Target, the NadR/Ttd14 AAA domain-containing protein from Alphaproteobacteria: MIMHADNLFIITGGPGAGKTTLLEAASAAGIRVGQEAARAIIQSQTAIDGPAVHWRDKALFAELMLDRDIQTFQALSASSEAALNDRGIPDLVAYARMFPLAYDAHFRRAAELYRYNPIVFFAPPWREIFVTDAERIEGWEHAVSVYAPMRDVYAELGYRIVELPKVPVAERLAFVRDVIANA

Starting nanobody, numbered sequentially along the chain: DVQLVESGGGLVQPGGSLRLSCAASGFTFSIYIMSWFRQAPGKEREFIGAIEVGSGKTYYAVSEKGRFTISRDNSKNTLYLQMNSLRPEDTAVYYCAAVNELGGTIDLFSLEYWGQGTLVTVSS

Here is the predicted structure of the unmutated complex.
Amino acid sequence: MIMHADNLFIITGGPGAGKTTLLEAASAAGIRVGQEAARAIIQSQTAIDGPAVHWRDKALFAELMLDRDIQTFQALSASSEAALNDRGIPDLVAYARMFPLAYDAHFRRAAELYRYNPIVFFAPPWREIFVTDAERIEGWEHAVSVYAPMRDVYAELGYRIVELPKVPVAERLAFVRDVIANA
Amino acid sequence: DVQLVESGGGLVQPGGSLRLSCAASGFTFSIYIMSWFRQAPGKEREFIGAIEVGSGKTYYAVSEKGRFTISRDNSKNTLYLQMNSLRPEDTAVYYCAAVNELGGTIDLFSLEYWGQGTLVTVSS
Repeated sequence: MIMHADNLFIITGGPGAGKTTLLEAASAAGIRVGQEAARAIIQSQTAIDGPAVHWRDKALFAELMLDRDIQTFQALSASSEAALNDRGIPDLVAYARMFPLAYDAHFRRAAELYRYNPIVFFAPPWREIFVTDAERIEGWEHAVSVYAPMRDVYAELGYRIVELPKVPVAERLAFVRDVIANA
Repeated sequence: DVQLVESGGGLVQPGGSLRLSCAASGFTFSIYIMSWFRQAPGKEREFIGAIEVGSGKTYYAVSEKGRFTISRDNSKNTLYLQMNSLRPEDTAVYYCAAVNELGGTIDLFSLEYWGQGTLVTVSS
């Protein structure tokens, strides 16, 4: 039975595109935010010398990510109040395509079963805010390279992609709020 | 151009020791998590161990605990694997890998690089 959470809007995109800053601003403005699980998993696994981190065992890492994403979906869908989700289950479908795993059909099945609002916000590659002094060039090329495959996955799953404008965070948040209000 | 080049492999007797090196170029070595993996014939690639950025904390697969030691020298952009008490089951191609957390920000789509591998054969 397909689970619909029309109150949950995904914000996604490649690394370094301002997604975290926007989500922090949304939270400060009182909007519920579903946290992306990767940081929490890496921190907890590292603390116990566990194997489920991306630099050790991608398959285990992805399984923990999926379980956490399903839990977040269920928790935030329990009320009708709007929420922004920092990435979503479709990002794991994209992950499995970029880093082939031995068993990946359940990621797509989960993405088909747990349905966010059809509008998904994409933070495009944005050179001016993408800064890591020591790795600026190689990190940038990587961020650009993952964007199109991620968009392809969301489009295949039937989501309507809305690209975030390249404007200061307050204006980005206003854009997001306006789109949500008219959804 | 990014390169990771493993060396130090070869034929060794059971019970012997080898030290593998992984020379890195084309990226800022000191801010990458560095790992060793191996792949035996007909088997999937398996994790051996890793060494963190900064702290130098090391992680080892349970099966390799006590026999293998990972270290890095950031001044030489080189990762090392000291292997002791080698067994025929250690025969494999050994790979090094580098993973970057993009300026300290953890992201699902981390950048990574892999070496081409060096063959270790443990046989009488």

All structures and binding changes here are computational predictions, not measurements.

## Step 1

The binder's CDR1 residues I31 and I33 touch target E135 and W55, respectively. What do I31V and I33Y do?

Prediction: They are strongly disfavored by the calculation. No reliable pose emerges, though the bulkier tyrosine may crowd target W55.

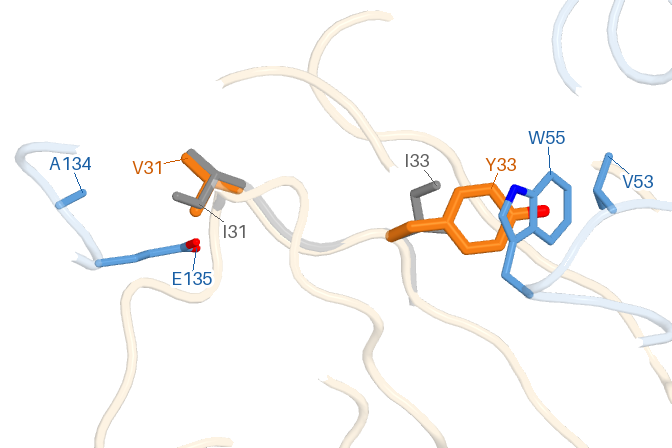
I31V and I33Y overlaid on the earlier pose near target W55 and E135, with old side chains gray, new ones orange and target residues blue. These views use one predicted model apiece and draw its polar contacts as dashes; the text follows the consensus of the predictions, so the two can differ.

## Step 2

Binder I33 meets target W55, while L108 in CDR3 nestles among target F61, R87, D91, L92 and Y95. How do I33A and L108I fare?

Prediction: The pair is expected to hurt badly. Without a credible complex, contacts cannot explain why.

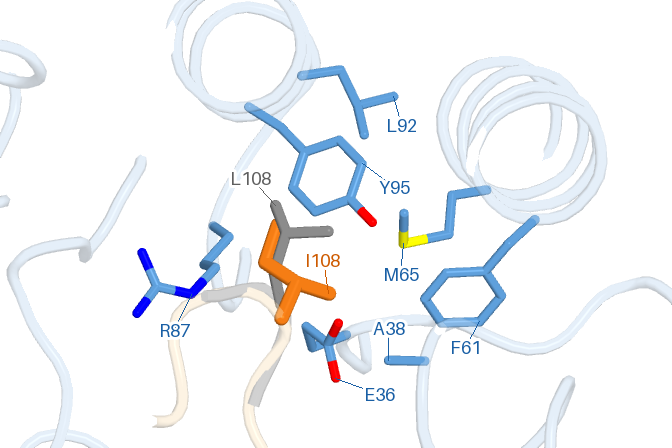
L108I near target F61, R87, L92 and Y95.

## Step 3

In CDR1, T28 rests against target A134 and I33 against target W55. What follows from T28R with I33Y?

Prediction: The modelled interface deteriorates sharply, leaving no dependable pose. Both variants containing I33Y fare poorly, which casts suspicion on tyrosine without isolating it.

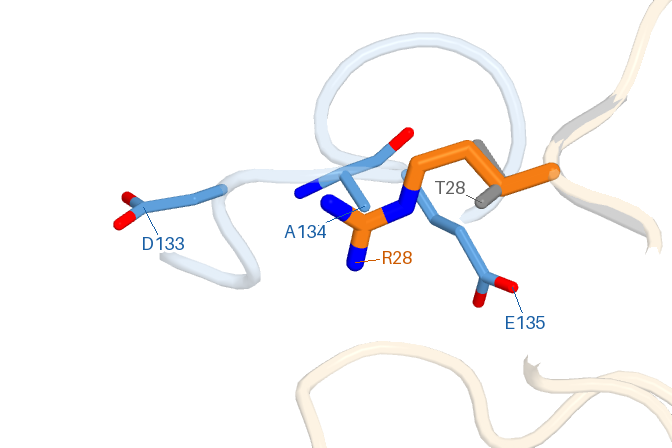
T28R overlaid on the earlier pose near target D133, A134 and E135.

## Step 4

In CDR3, G103 has no consistent partner, and I106 touches target R39 and I42. What about G103F with I106P?

Prediction: This pair is favored by the calculation and enters the parent sequence. F103 reaches target P15, G16, F130, E135 and G139, while P106 retains target I42. The ring probably fills unused space, and proline may stiffen the loop.

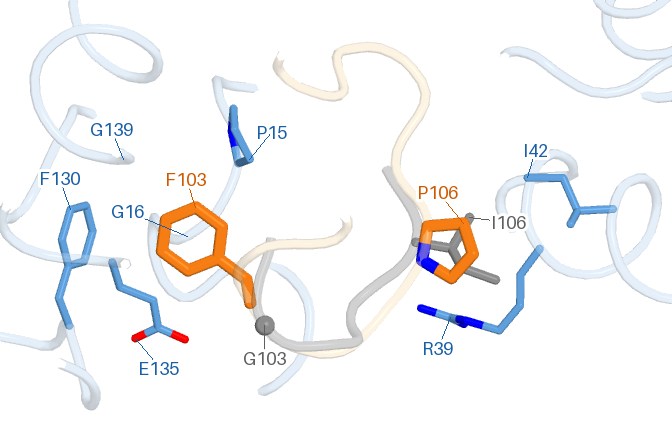
G103F and I106P with target P15, G16, I42, F130 and E135.

## Step 5

S35 in CDR1 grazes target W55, and Y59 in CDR2 lies against target T46 and W55. Do S35K and Y59F help or hurt?

Prediction: They are expected to hurt greatly. The binder cannot be placed reliably, perhaps because lysine brings bulk and charge into tight quarters.

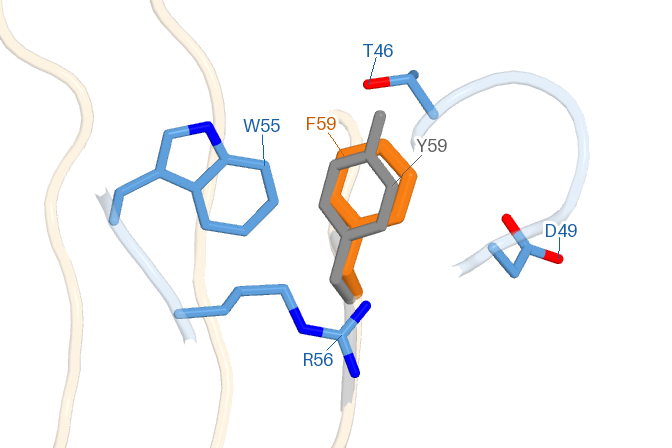
Y59F overlaid on the earlier pose near target T46, D49 and W55.

## Step 6

In CDR3, F109 contacts target R87, D91, A94, Y95, M98 and M150, with a backbone hydrogen bond to H142. Binder S110 skims target H54, F99 and H142. What do F109H and S110D do?

Prediction: The modelled interface deteriorates severely. The pose changes and neither new residue holds a contact, suggesting that this largely hydrophobic patch suits polar replacements poorly.

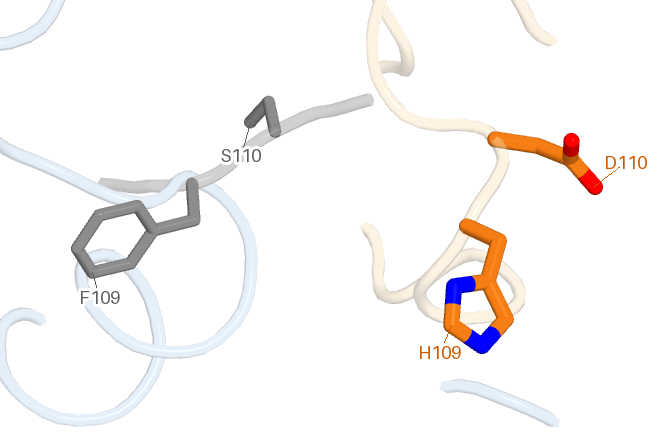
F109H and S110D, with the old binder overlaid on the new pose.

## Step 7

In CDR3, D107 forms a salt bridge with target R87, while E112 forms one with target K58 and touches F99. How do D107A and E112W fare?

Prediction: They are predicted to be very harmful. No convincing pose remains, plausibly because both charge pairs are removed.

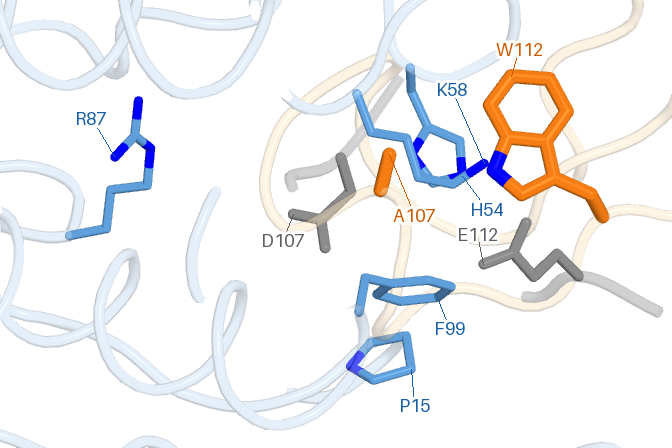
D107A and E112W near target K58, R87 and F99.

## Step 8

Binder I31 brushes target A134, Y32 hydrogen-bonds to target E138, and Y59 touches target T46 and W55. What happens with I31P, Y32P and Y59W?

Prediction: The calculation strongly disfavors the trio and settles on no pose. Consecutive prolines may distort CDR1, and tryptophan may be too large.

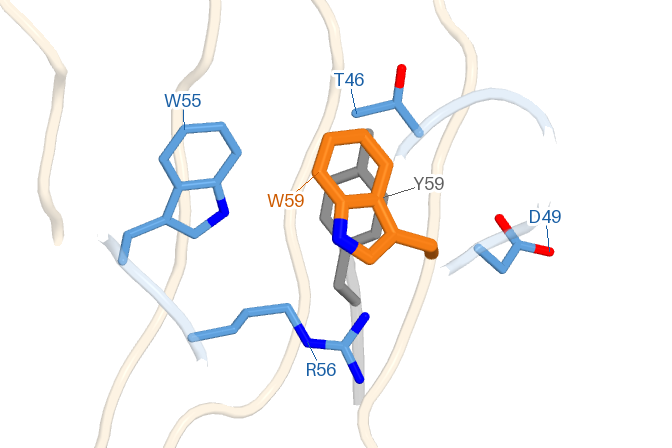
Y59W near target T46, D49, W55 and R56.

## Step 9

A50 in CDR2 and V99 in CDR3 both touch target W55. What is expected of A50L with V99T?

Prediction: They are expected to hurt substantially, and the binder's placement is uncertain. Leucine could crowd the tryptophan, while threonine adds polarity beside it.

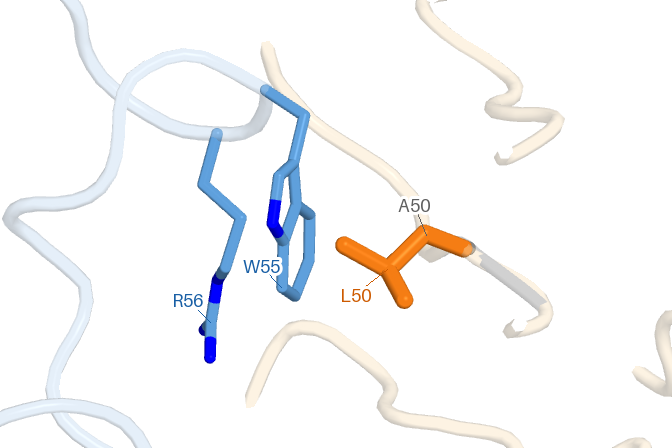
A50L overlaid on the earlier pose near target W55 and R56.

## Step 10

Target W55 contacts binder V99 and, faintly, S35. What if V99T accompanies S35I?

Prediction: The modelled interface deteriorates markedly. Both new residues touch target W55, but binder L102 loses target A134 and E138, and binder F103 loses target E135. Repacking around the tryptophan may displace CDR3.

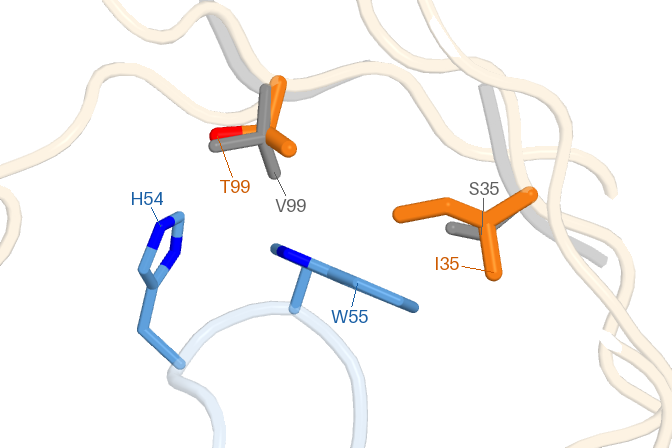
S35I and V99T beside target H54 and W55.

## Step 11

Binder T28 now hydrogen-bonds to target E138 through backbone and side chain, and Y59 leans on target T46 and W55. How do T28N and Y59K compare?

Prediction: They are disfavored by the calculation. N28 keeps only the backbone bond. K59 bonds to the backbone of target T46 and pairs with D49, but these gains apparently cannot offset lost aromatic packing and other contacts.

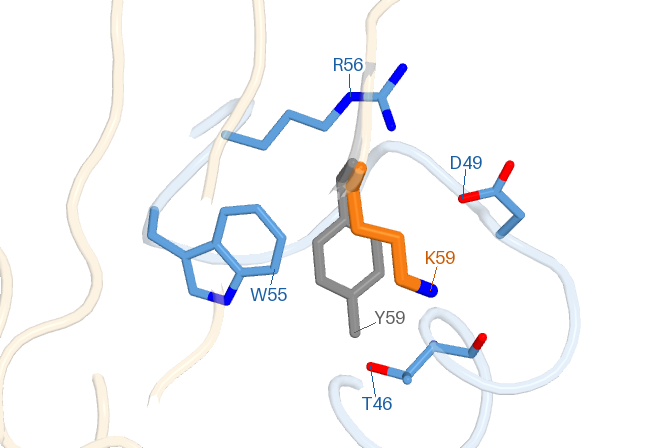
Y59K near target T46, D49 and W55.

## Step 12

Binder L108 sits against target M65, R87, D91, L92 and Y95, while S110 skims target H54, F99 and H142. What do L108I and S110T do?

Prediction: These mutations are predicted to be harmful. I108 trades target L92 for A38, and T110 remains peripheral. Branching near the backbone may shift the loop, as binder L102 loses target A134 and E138.

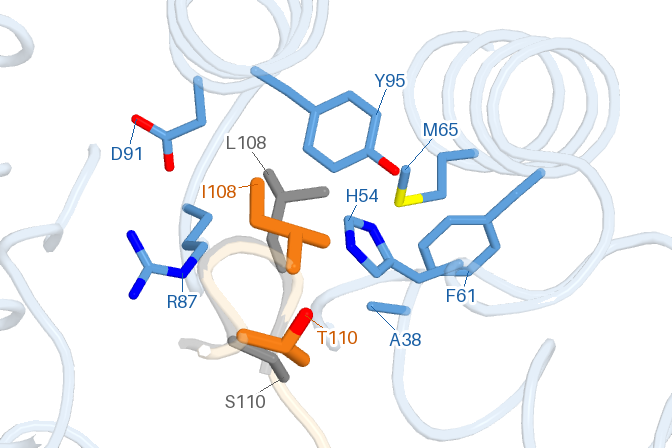
L108I and S110T with target A38, H54, M65 and Y95.

## Step 13

F29 in CDR1 lacks a steady partner, L108 occupies the pocket at target Y95, and S110 grazes target H54. What about F29S, L108I and S110P together?

Prediction: The modelled interface improves, and all three join the parent sequence. S29 hydrogen-bonds to target E138 through backbone and side chain, P110 rests on target H54, and I108 keeps most pocket contacts. These additions may outweigh losses such as binder Y32's bond to target E138, though no mutation is isolated.

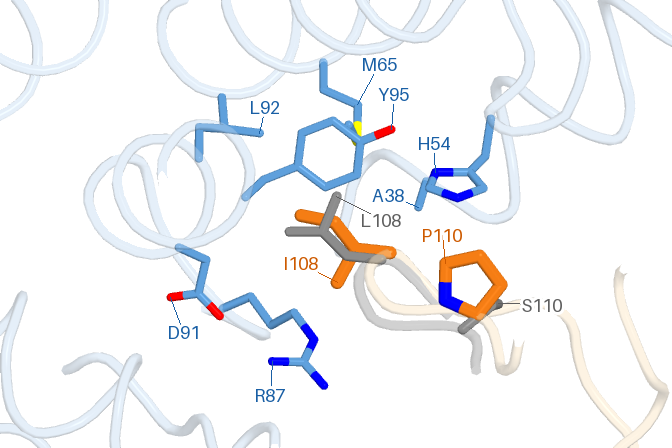
L108I and S110P with target H54, M65, R87 and Y95.

## Step 14

Binder T28 touches target A134 and hydrogen-bonds to E138, while binder I33 meets target W55. How do T28H and I33A fare?

Prediction: They are expected to help and are carried forward. H28 adds target I137, keeping A134 and the backbone bond to E138. A33 still touches target W55, whose backbone now bonds to binder S35, perhaps because alanine leaves room. I33A and L108I, disfavored together in step 2, now coexist, so context appears to matter.

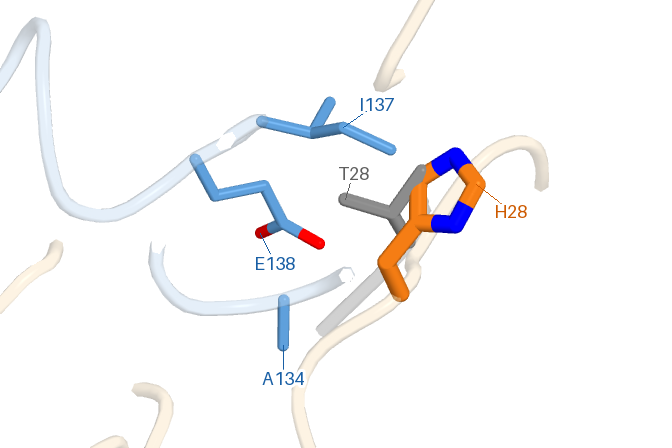
T28H beside target A134, I137 and E138.

## Step 15

Binder Y32 touches target W55, Y59 bonds to target D49 and touches R56, and binder D107 pairs with target R39 and R87. What follows from Y32D, Y59F and D107K?

Prediction: The combination is heavily disfavored by the calculation, with no trustworthy pose. Lysine facing two arginines is a likely problem, as are the lost ring at 32 and hydroxyl at 59.

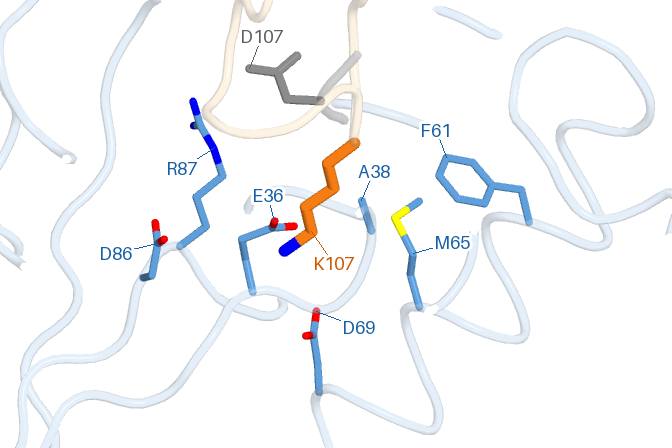
D107K near target E36, D69, D86 and R87.

## Step 16

F27 in CDR1 brushes target E138, and F103 covers target P15, G16 and E135. Do F27H and F103K help or hurt?

Prediction: They are expected to hurt. H27 reaches target E135, but K103 leaves the ring's patch for target V131, and binder H28 loses target I137 and E138. Flexible lysine probably replaces a flat ring poorly.

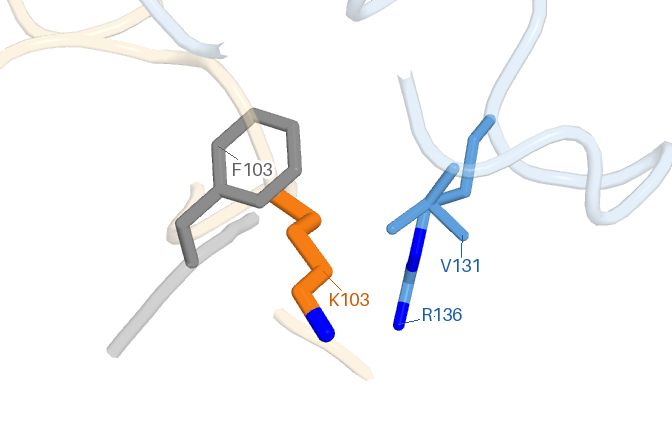
F103K near target V131 and R136, with the old binder overlaid on the new pose.

## Step 17

In CDR3, L102 contacts target A134, E135 and G139, and Y113 hydrogen-bonds to target E138. What do L102F and Y113S change?

Prediction: They are predicted to be harmless but bring no clear gain, so the parent sequence stays. F102 touches target R136 and G139, while S113 disengages. New contacts, including binder E52 with target W55, may balance the losses.

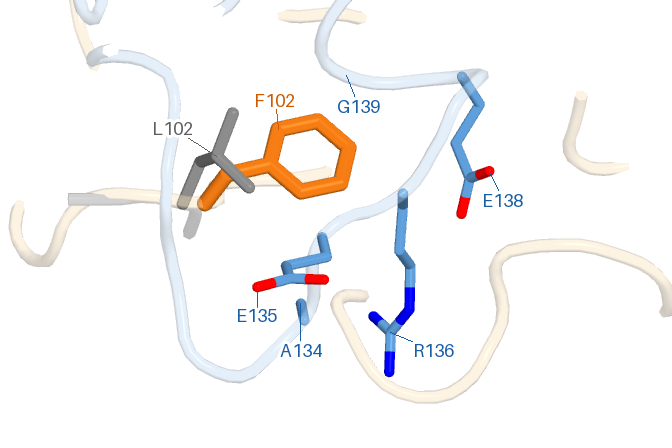
L102F near target A134, R136 and G139.

## Step 18

Binder S35 bonds to the backbone of target W55, and E52 in CDR2 lightly touches target T46 and W55. How do S35M and E52Y fare?

Prediction: The modelled interface deteriorates greatly. Both new residues contact target W55, Y52 with a hydrogen bond, yet binder H28 and S29 lose backbone bonds to target E138. The added bulk may push CDR1 out of position.

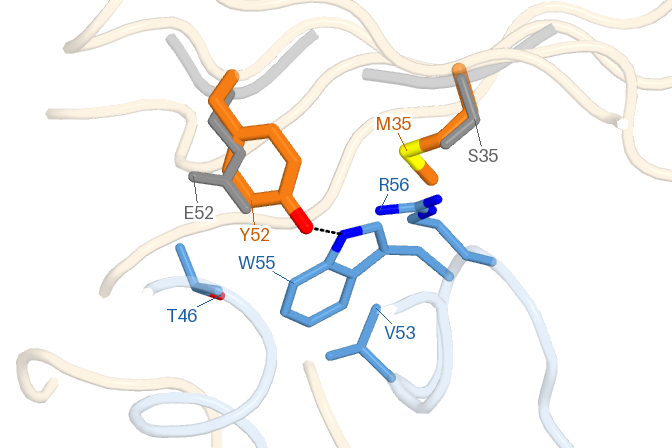
S35M and E52Y near target T46, W55 and R56.

## What the predictions favor

The best design comes from step 14, carries T28H, F29S, I33A, G103F, I106P, L108I and S110P, and is predicted to be far better than the start: DVQLVESGGGLVQPGGSLRLSCAASGFHSSIYAMSWFRQAPGKEREFIGAIEVGSGKTYYAVSEKGRFTISRDNSKNTLYLQMNSLRPEDTAVYYCAAVNELFGTPDIFPLEYWGQGTLVTVSS

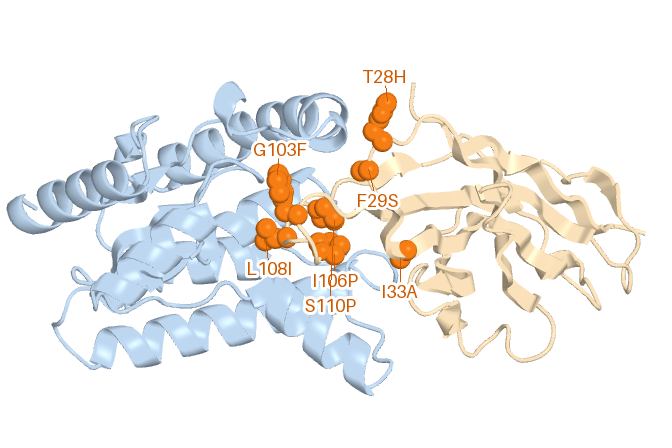
The final complex, with the target pale blue, the binder pale orange and mutated side chains as orange spheres.

In CDR3, the predictions favor hydrophobic I108 and F109 against the target surface around Y95, and an aromatic F103 over target P15 and G16. Acidic D107 and E112 complement target R39, R87 and K58, while prolines at binder positions 106 and 110 may hold the loop's shape.

Target W55 appears best served by compact binder residues at 33, 35 and 99, alongside Y32. Target E138 takes hydrogen bonds from binder H28 and S29, and binder Y59 offers a ring and hydroxyl to target D49 and R56.

The calculation generally disfavors extra bulk around target W55, polar replacements for binder F103 or F109, and removal of the CDR3 acids. Because every step combines mutations, these preferences for individual positions remain inferences.